# Designing a minibinder for a Rieske domain-containing protein

How can one small protein suit a surface that is both greasy and polar? The target, a Rieske domain-containing protein from Leadbetterella byssophila, presents aromatic and aliphatic side chains on strands, bordered by loops bearing asparagine, serine and aspartate. A binder must cover nonpolar surface while replacing the hydrogen bonds that buried polar groups lose with water.

Target sequence: MKKALIPLLALFLLSCEEGTLPDPSPGNPDALNLSLDLDHSEYSKLRTVGQSHLLVKEKIIVARIEGNNFKAVSGYCPSDGITPITYNSSNKTFSCSKDNITYDLDGKAKSGGNHLTAYKAWFVVNNSNGIVRIAEN

Starting binder, 92 residues: QFAFGITAERDGNTLTLNGVEFKKAGGGSQLTITKQHNKFMDEDYYSIDAEYKDGEKATKYAQDADDLRRVLREDVKVAAEQVEAIVAAVLQ

The two are predicted to dock like this:
Amino acid sequence: MKKALIPLLALFLLSCEEGTLPDPSPGNPDALNLSLDLDHSEYSKLRTVGQSHLLVKEKIIVARIEGNNFKAVSGYCPSDGITPITYNSSNKTFSCSKDNITYDLDGKAKSGGNHLTAYKAWFVVNNSNGIVRIAEN
Amino acid sequence: QFAFGITAERDGNTLTLNGVEFKKAGGGSQLTITKQHNKFMDEDYYSIDAEYKDGEKATKYAQDADDLRRVLREDVKVAAEQVEAIVAAVLQ
């Protein structure tokens, strides 16, 4: 039997860090590469299904749709760049109140008009913590 | 229906356990473990929701059964004698 037994579980707390997560755009240091640790108080809304969080600096809104399924789109209305987009959990849409436009979860306008930019958003486990990763499509 | 004073109810991919003892507090508290699927990574994982006797709550995650043992022992702080019974129940 050629079973290689690995008797030593390595010391578990060598370090607990975000740096072990794969780079979603290898070789492009300017590409969007966000990691939102749900244990961090800043992202506490994302611990609840149906809630959302606005990343003001990145201009991205992130919503927790159901379970650990997340969606992320442009965080501000295309018309003015300053009115926040909101997430409506009852019908799983994004909306711009300034222009009275509703968007699907991929940022496509339901009534015509400009679409929102959609981002990849996905959940990963990192050392018992839940992380939401965000990258460009 | 486990040894060690634990009772368990299964609803689909979710196992709810009562009577779980934690290292700090002791006594019965609730633990909920749900098997979930990560579509991007094409792999299963577990979410672990603990409610401690003082009302404090925590959510932790584990990637597989071996990780589940470690997380239950070290991060959720389940009493060591209960860990294997819980893992066995989850994997049923």

All structures and binding effects here are computed rather than measured. Each trial edits the binder and is compared with the baseline, the best design so far.

## Trial 1: serine in place of Gln36, glutamine in place of Lys60

What follows from these edits to strands 3 and 5?

Prediction: They are expected to hurt badly, leaving no reliable pose. Gln36 hydrogen-bonds to target Asn68, while Lys60 forms a salt bridge with target Asp39, touches Ser128 and hydrogen-bonds to Asn129. Serine has less reach and glutamine no charge, so either could be responsible. The starting design remains the baseline.

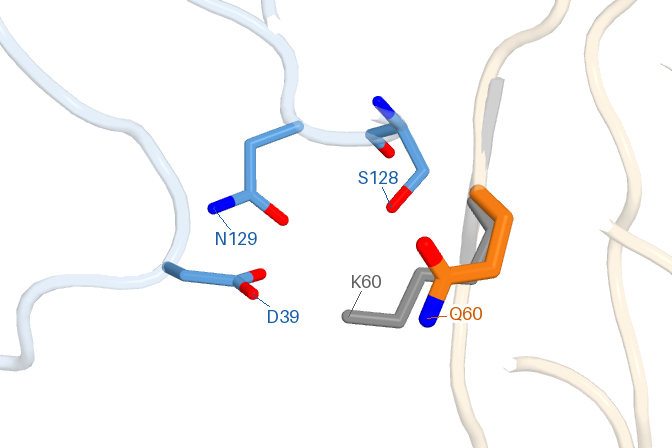
Glutamine (orange) in place of Lys60 (gray), overlaid on the baseline pose near target Asp39, Ser128 and Asn129 (blue). Dashes in these pictures mark polar contacts in a single prediction; the text counts only contacts that most of the models share.

## Trial 2: threonine in place of Lys60, glutamate in place of Asp75

How does shortening a strand residue while lengthening a helix residue play out?

Prediction: The pair is expected to hurt greatly and is dropped. No dependable pose emerges. Threonine cannot form the salt bridge to target Asp39, and glutamate may overshoot the hydrogen bond that Asp75 makes to target Ser128.

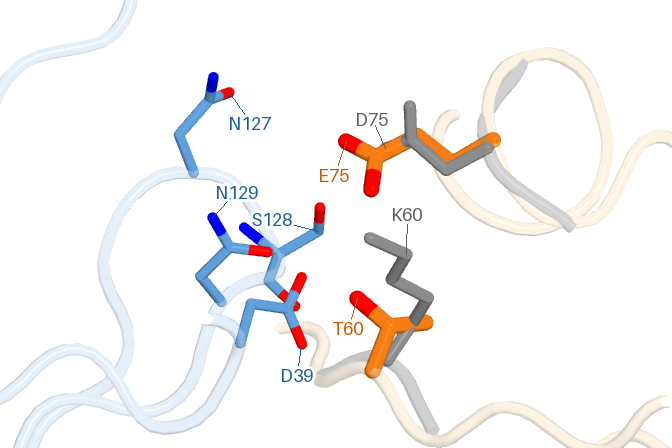
Threonine at 60 and glutamate at 75, overlaid near target Asp39, Ser128 and Asn129.

## Trial 3: arginine in place of Gln63, tyrosine in place of Glu74

What do larger side chains in a loop and the helix bring?

Prediction: They are expected to hurt, so the baseline stands. Gln63 rests on target Val125 and hydrogen-bonds to its backbone, whereas Glu74 has no stable target contact. Arginine may fit that spot poorly, though the variant's pose is too uncertain to tell.

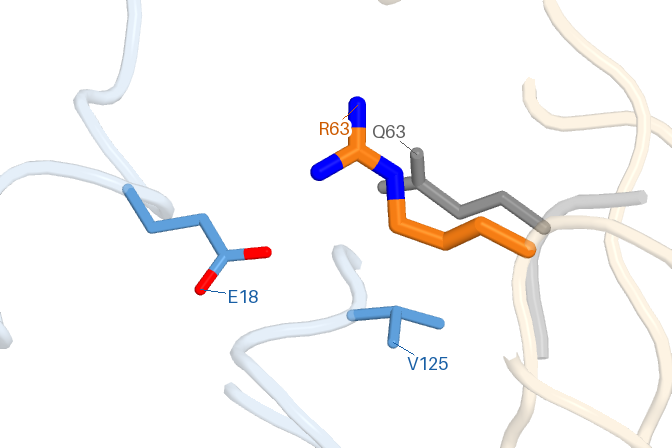
Arginine at 63 with target Glu18 and Val125.

## Trial 4: threonine in place of Tyr45, phenylalanine in place of Arg70

What happens when strand 4 gives up a ring and the helix gains one?

Prediction: The exchange is expected to hurt severely and is discarded. Tyr45 lies against target Phe123 and Val125 and hydrogen-bonds to Asn68, a span probably beyond threonine. Arg70 only grazes target Asn127 and Ser128. The new side chains cannot be placed with confidence.

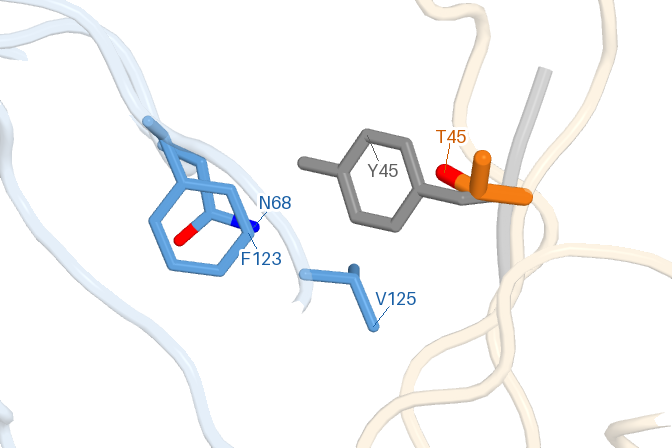
Threonine at 45, overlaid near target Asn68, Phe123 and Val125.

## Trial 5: tryptophan in place of Phe40, methionine in place of Glu74

How do a broader loop ring and an uncharged helix position fare?

Prediction: These edits are expected to hurt substantially, and neither is kept. Phe40 packs against target Trp122, where a larger ring might not fit. Glu74 has no lasting target contact to lose, but without a credible pose the cause stays open.

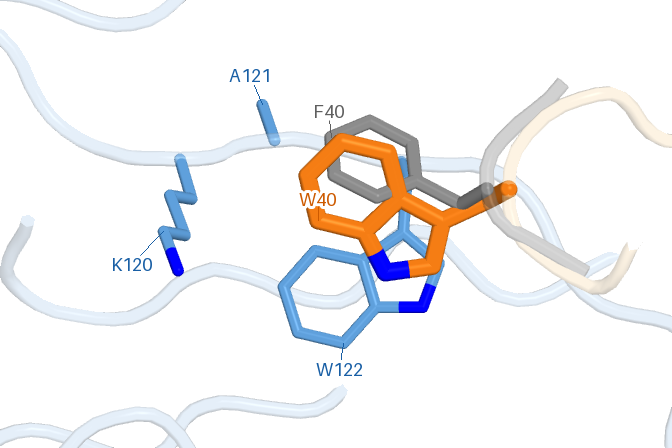
Tryptophan at 40 with target Lys120, Ala121 and Trp122.

## Trial 6: leucine in place of Gln36, threonine in place of Glu51

What comes of making strands 3 and 4 less polar?

Prediction: The combination is expected to help greatly and becomes the baseline. Leu36 merely brushes target Asn68, giving up glutamine's hydrogen bond, and position 51 has no steady target contact before or after. Binder Phe40 gains packing against target Lys120, while binder Tyr61 loses packing against target Ser128 and Asn129. These contacts do not readily explain the gain, and neither edit can be credited alone.

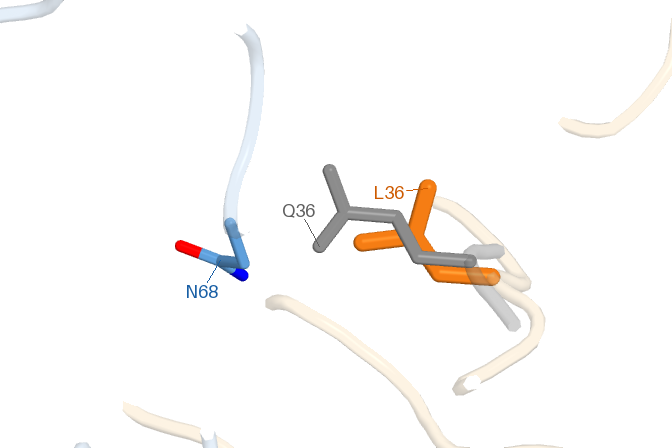
Leucine at 36 beside target Asn68.

## Trial 7: phenylalanine in place of Asn38, threonine in place of Tyr61

What if strand 3 gains a ring and strand 5 loses one?

Prediction: The pair is expected to hurt sharply and is set aside, with no trustworthy pose. Asn38 hydrogen-bonds to the backbone of target Phe123, which phenylalanine's side chain cannot do. Tyr61 covers target Phe123, Val125 and Gly130 and makes a backbone-to-backbone hydrogen bond with Ser128. Threonine would probably cover much less.

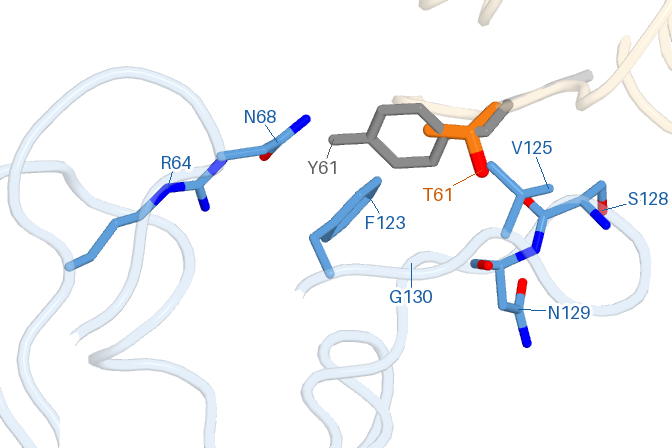
Threonine at 61, overlaid near target Phe123, Val125, Ser128 and Gly130.

## Trial 8: tyrosine in place of Met41, glutamine in place of Ser47

What do larger polar residues in a loop and strand 4 do?

Prediction: They are expected to make little difference, and the baseline stays. Tyr41 keeps methionine's contact with target Val124 and adds packing and a hydrogen bond with Trp122. Gln47 hydrogen-bonds to target Asn68, where serine had no steady contact. Binder Tyr61 regains packing on target Ser128 and Asn129, but binder Phe40 leaves target Lys120 and binder Lys60 loses its hydrogen bond to target Asn129. Gains and losses may cancel.

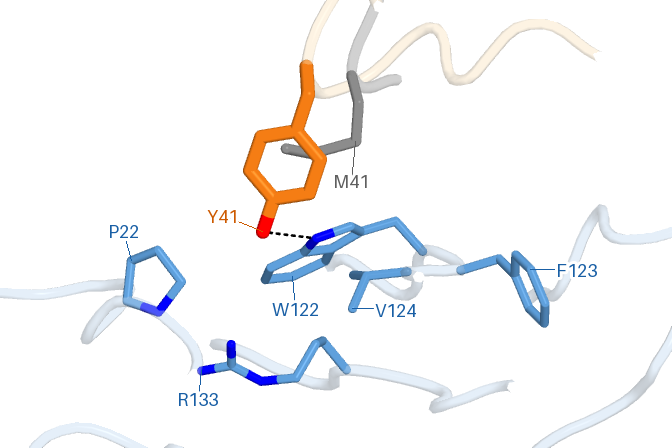
Tyrosine at 41 with target Trp122, Phe123 and Val124.

## Trial 9: tyrosine in place of Met41, isoleucine in place of Asp75

How does the same loop edit fare alongside a nonpolar helix residue?

Prediction: This pairing is expected to help, and both edits join Leu36 and Thr51 in the baseline. Tyr41 again packs against target Trp122 and Val124 and hydrogen-bonds to Trp122, while binder Phe40 loses contact with target Lys120. Ile75 trades aspartate's hydrogen bond to target Ser128 for packing. Removing a charge there may make burial cheaper, though neither edit is tested alone.

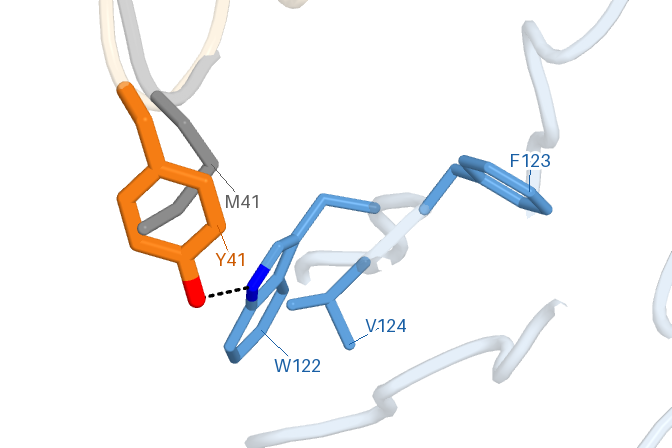
Tyrosine at 41 beside target Trp122, Phe123 and Val124.

## Trial 10: isoleucine in place of Leu36, arginine in place of Tyr41

What results from different branching in strand 3 and a charge in the loop?

Prediction: The edits are expected to hurt considerably and are not retained. Leu36 has only slight contact with target Asn68, whereas Tyr41 covers target Trp122 and Val124. A charge may suit that greasy patch poorly, but no reliable pose shows it.

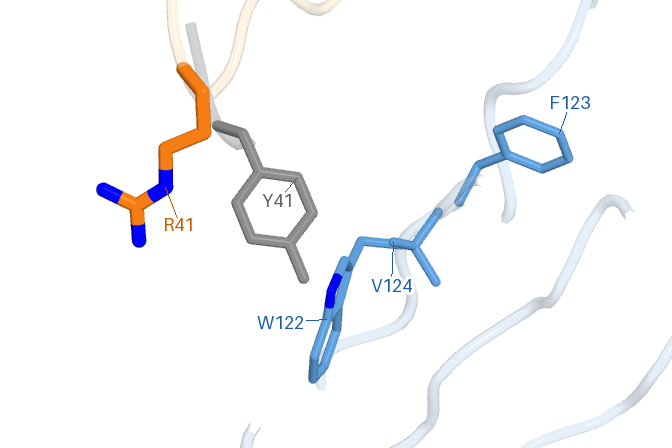
Arginine at 41, overlaid near target Trp122, Phe123 and Val124.

## Trial 11: leucine in place of Phe40, glycine in place of Ala62

What does trimming a loop residue and a strand 5 residue do?

Prediction: Trimming is expected to hurt a great deal, so the baseline holds. Leu40 still packs against target Trp122, but Gly62 loses alanine's light touch on target Val125. The pose shifts, and binder Gln63 loses its hydrogen bond to that valine's backbone. Glycine may loosen the strand, or leucine may seat the loop differently.

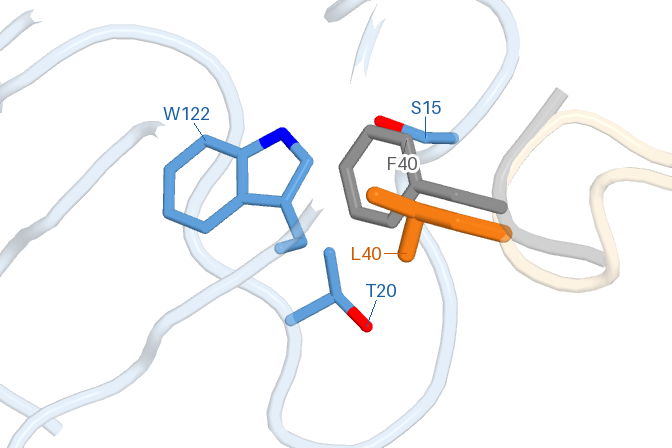
Leucine at 40 near target Ser15, Thr20 and Trp122, with the previous binder overlaid on the new pose.

## Trial 12: leucine in place of Tyr45, valine in place of Gln63

How do aliphatic residues serve at these strand and loop positions?

Prediction: They are expected to hurt heavily and are dropped, with the pose unresolved. Both could in principle pack against target Val125, but neither side chain can replace the hydrogen bonds to target Asn68 and the Val125 backbone. Greasiness alone may be insufficient here.

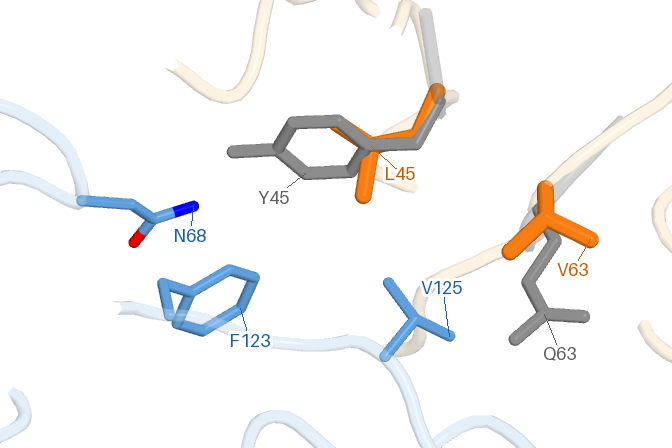
Leucine at 45 and valine at 63, overlaid near target Asn68, Phe123 and Val125.

## Trial 13: tryptophan in place of Asn38, glutamine in place of Tyr61

What about a double ring on strand 3 and an amide on strand 5?

Prediction: Together they are expected to hurt badly, and the baseline is unchanged. No convincing pose forms. Tryptophan may be too bulky where Asn38 meets the backbone of target Phe123, and glutamine lacks tyrosine's flat face for target Phe123 and Val125.

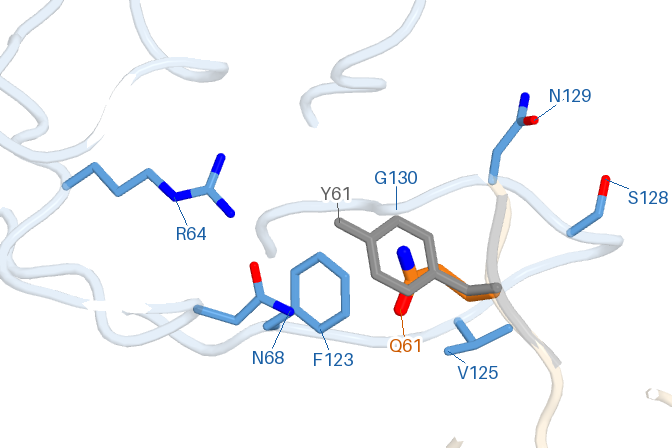
Glutamine at 61, overlaid near target Phe123, Val125, Ser128 and Gly130.

## Trial 14: glycine in place of Tyr61, aspartate in place of Ala62

How does the design respond to neighboring edits on strand 5?

Prediction: The change is expected to hurt severely and is discarded. Glycine removes the ring covering target Phe123, Val125 and Gly130, while aspartate puts a charge where alanine skims Val125. Either could explain why no dependable pose remains.

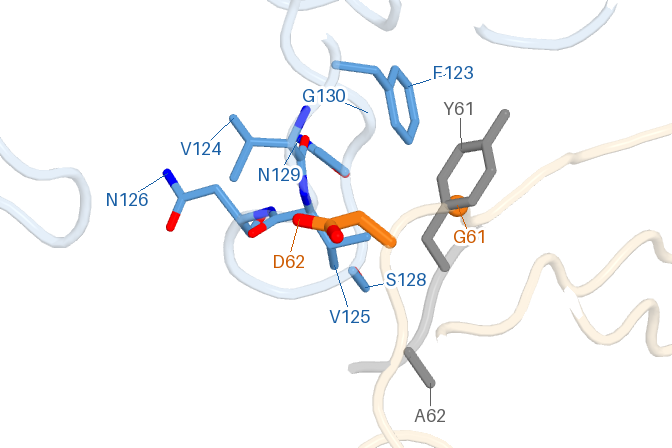
Glycine at 61 and aspartate at 62, overlaid near target Phe123, Val125 and Gly130.

## Trial 15: leucine in place of Lys60, methionine in place of Tyr61

What does a greasier strand 5 offer?

Prediction: It is expected to hurt greatly, and neither edit is kept. Leucine cannot pair with target Asp39 or hydrogen-bond to Asn129, and flexible methionine may be a poor substitute for a ring over target Phe123. The pose is uncertain.

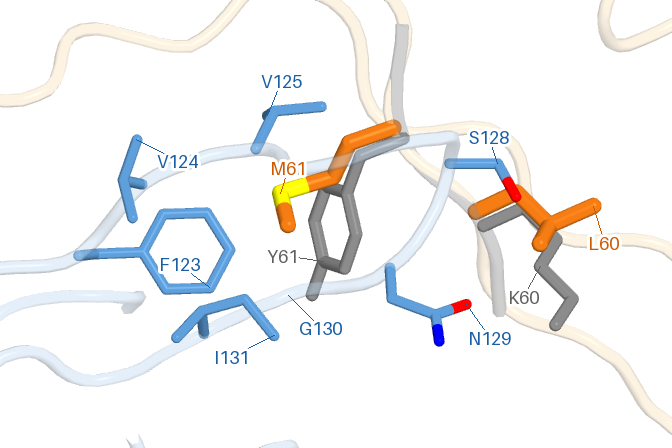
Leucine at 60 and methionine at 61, overlaid near target Phe123, Val125, Ser128 and Asn129.

## Trial 16: arginine in place of Asn38, asparagine in place of Tyr61

How do a charge on strand 3 and a short amide on strand 5 fare?

Prediction: This variant, also dropped, is expected to hurt substantially and has no reliable pose. Arginine may be too long to reproduce Asn38's bond to the target Phe123 backbone, while asparagine offers little nonpolar surface to target Phe123 and Val125.

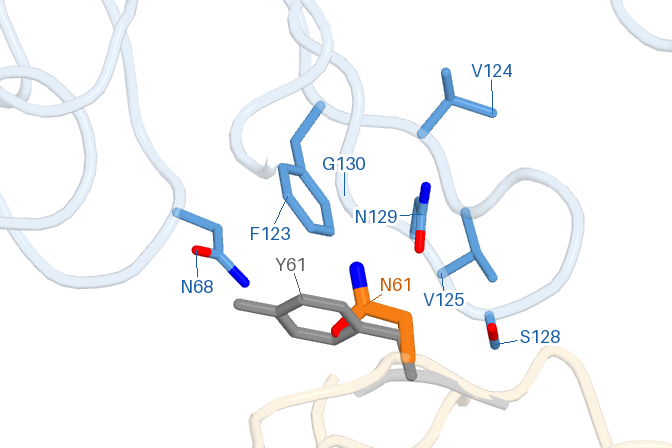
Asparagine at 61, overlaid near target Phe123, Val125, Ser128 and Gly130.

## Trial 17: glutamate in place of Asn38, glutamate in place of Lys60

What do acidic residues on strands 3 and 5 bring?

Prediction: They are expected to hurt sharply, so the baseline stands. No credible pose appears. Glu60 would probably repel target Asp39, lysine's salt-bridge partner, and Glu38 lacks an amide to donate a hydrogen bond to the target Phe123 backbone.

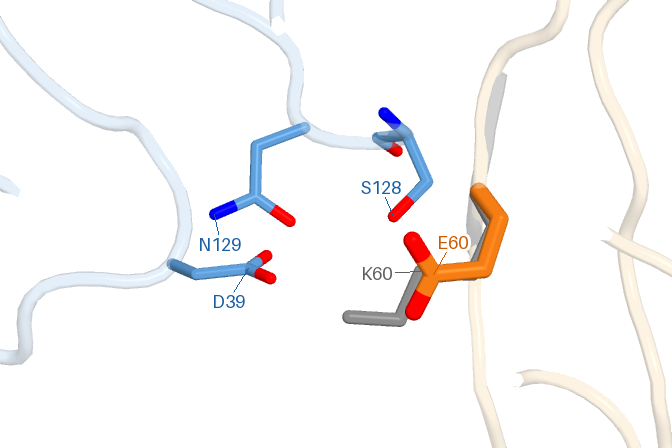
Glutamate at 60, overlaid near target Asp39, Ser128 and Asn129.

## Trial 18: phenylalanine in place of Tyr41, arginine in place of Lys60

What follows from conservative edits in the loop and strand 5?

Prediction: Even these are expected to hurt badly, leaving the pose unsettled, and they are not kept. Phenylalanine lacks the hydroxyl for bonding to target Trp122, though the original methionine manages without one. Arginine keeps the charge but may fit poorly among target Asp39, Ser128 and Asn129.

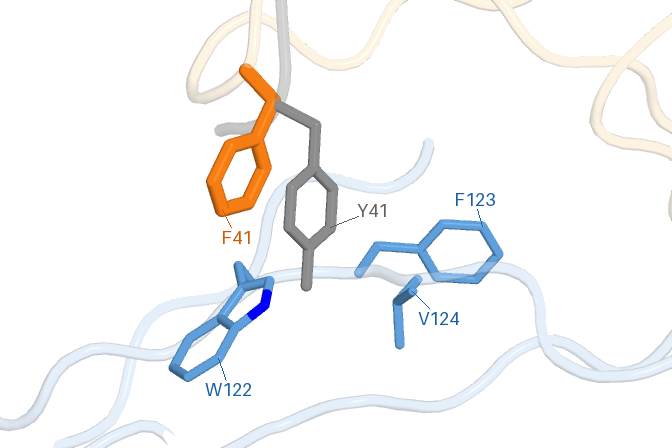
Phenylalanine at 41, overlaid near target Trp122, Phe123 and Val124.

## What this target wants from a binder

The best design comes from trial 9 and carries Leu36, Tyr41, Thr51 and Ile75. Its modelled interface is confident, and it is expected to bind far better than the starting design.

Final binder: QFAFGITAERDGNTLTLNGVEFKKAGGGSQLTITKLHNKFYDEDYYSIDATYKDGEKATKYAQDADDLRRVLREIVKVAAEQVEAIVAAVLQ

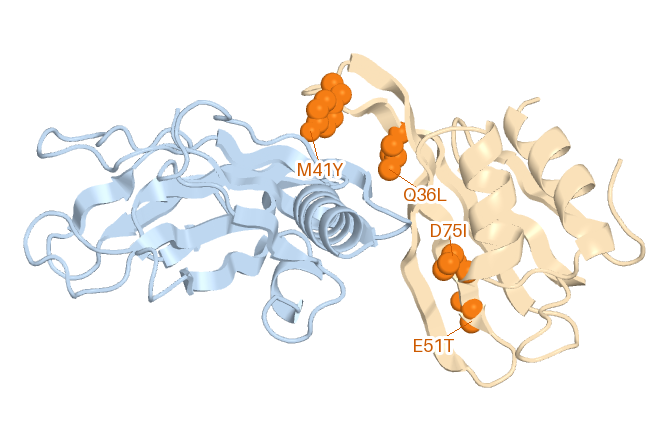
The final complex, with the target pale blue, the binder pale orange and side chains that differ from the start as orange spheres.

The predictions favor aromatic cover for the target's strands: binder Tyr45 and Tyr61 over target Phe123 and Val125, and binder Phe40 and Tyr41 against target Trp122, with Tyr41 also reaching Val124. They favor well-placed polar groups too: binder Asn38 and Gln63 for the target backbone, binder Tyr45's hydroxyl for target Asn68, and binder Lys60 for target Asp39 and Asn129. Nonpolar binder Val71 and Ile75 rest against target Ser128. Leu36 and Thr51 are favored together, for reasons that remain unclear.

Because edits come in pairs, advice on any single position is an inference. The predictions argue against replacing Lys60, even with arginine, removing the rings at 45 or 61, resizing Phe40, exchanging the amides at 38 or 63, or putting a charge at 41 or 62. Nor do they reward extra hydrogen bonds automatically, since the largest expected gain comes with giving one up.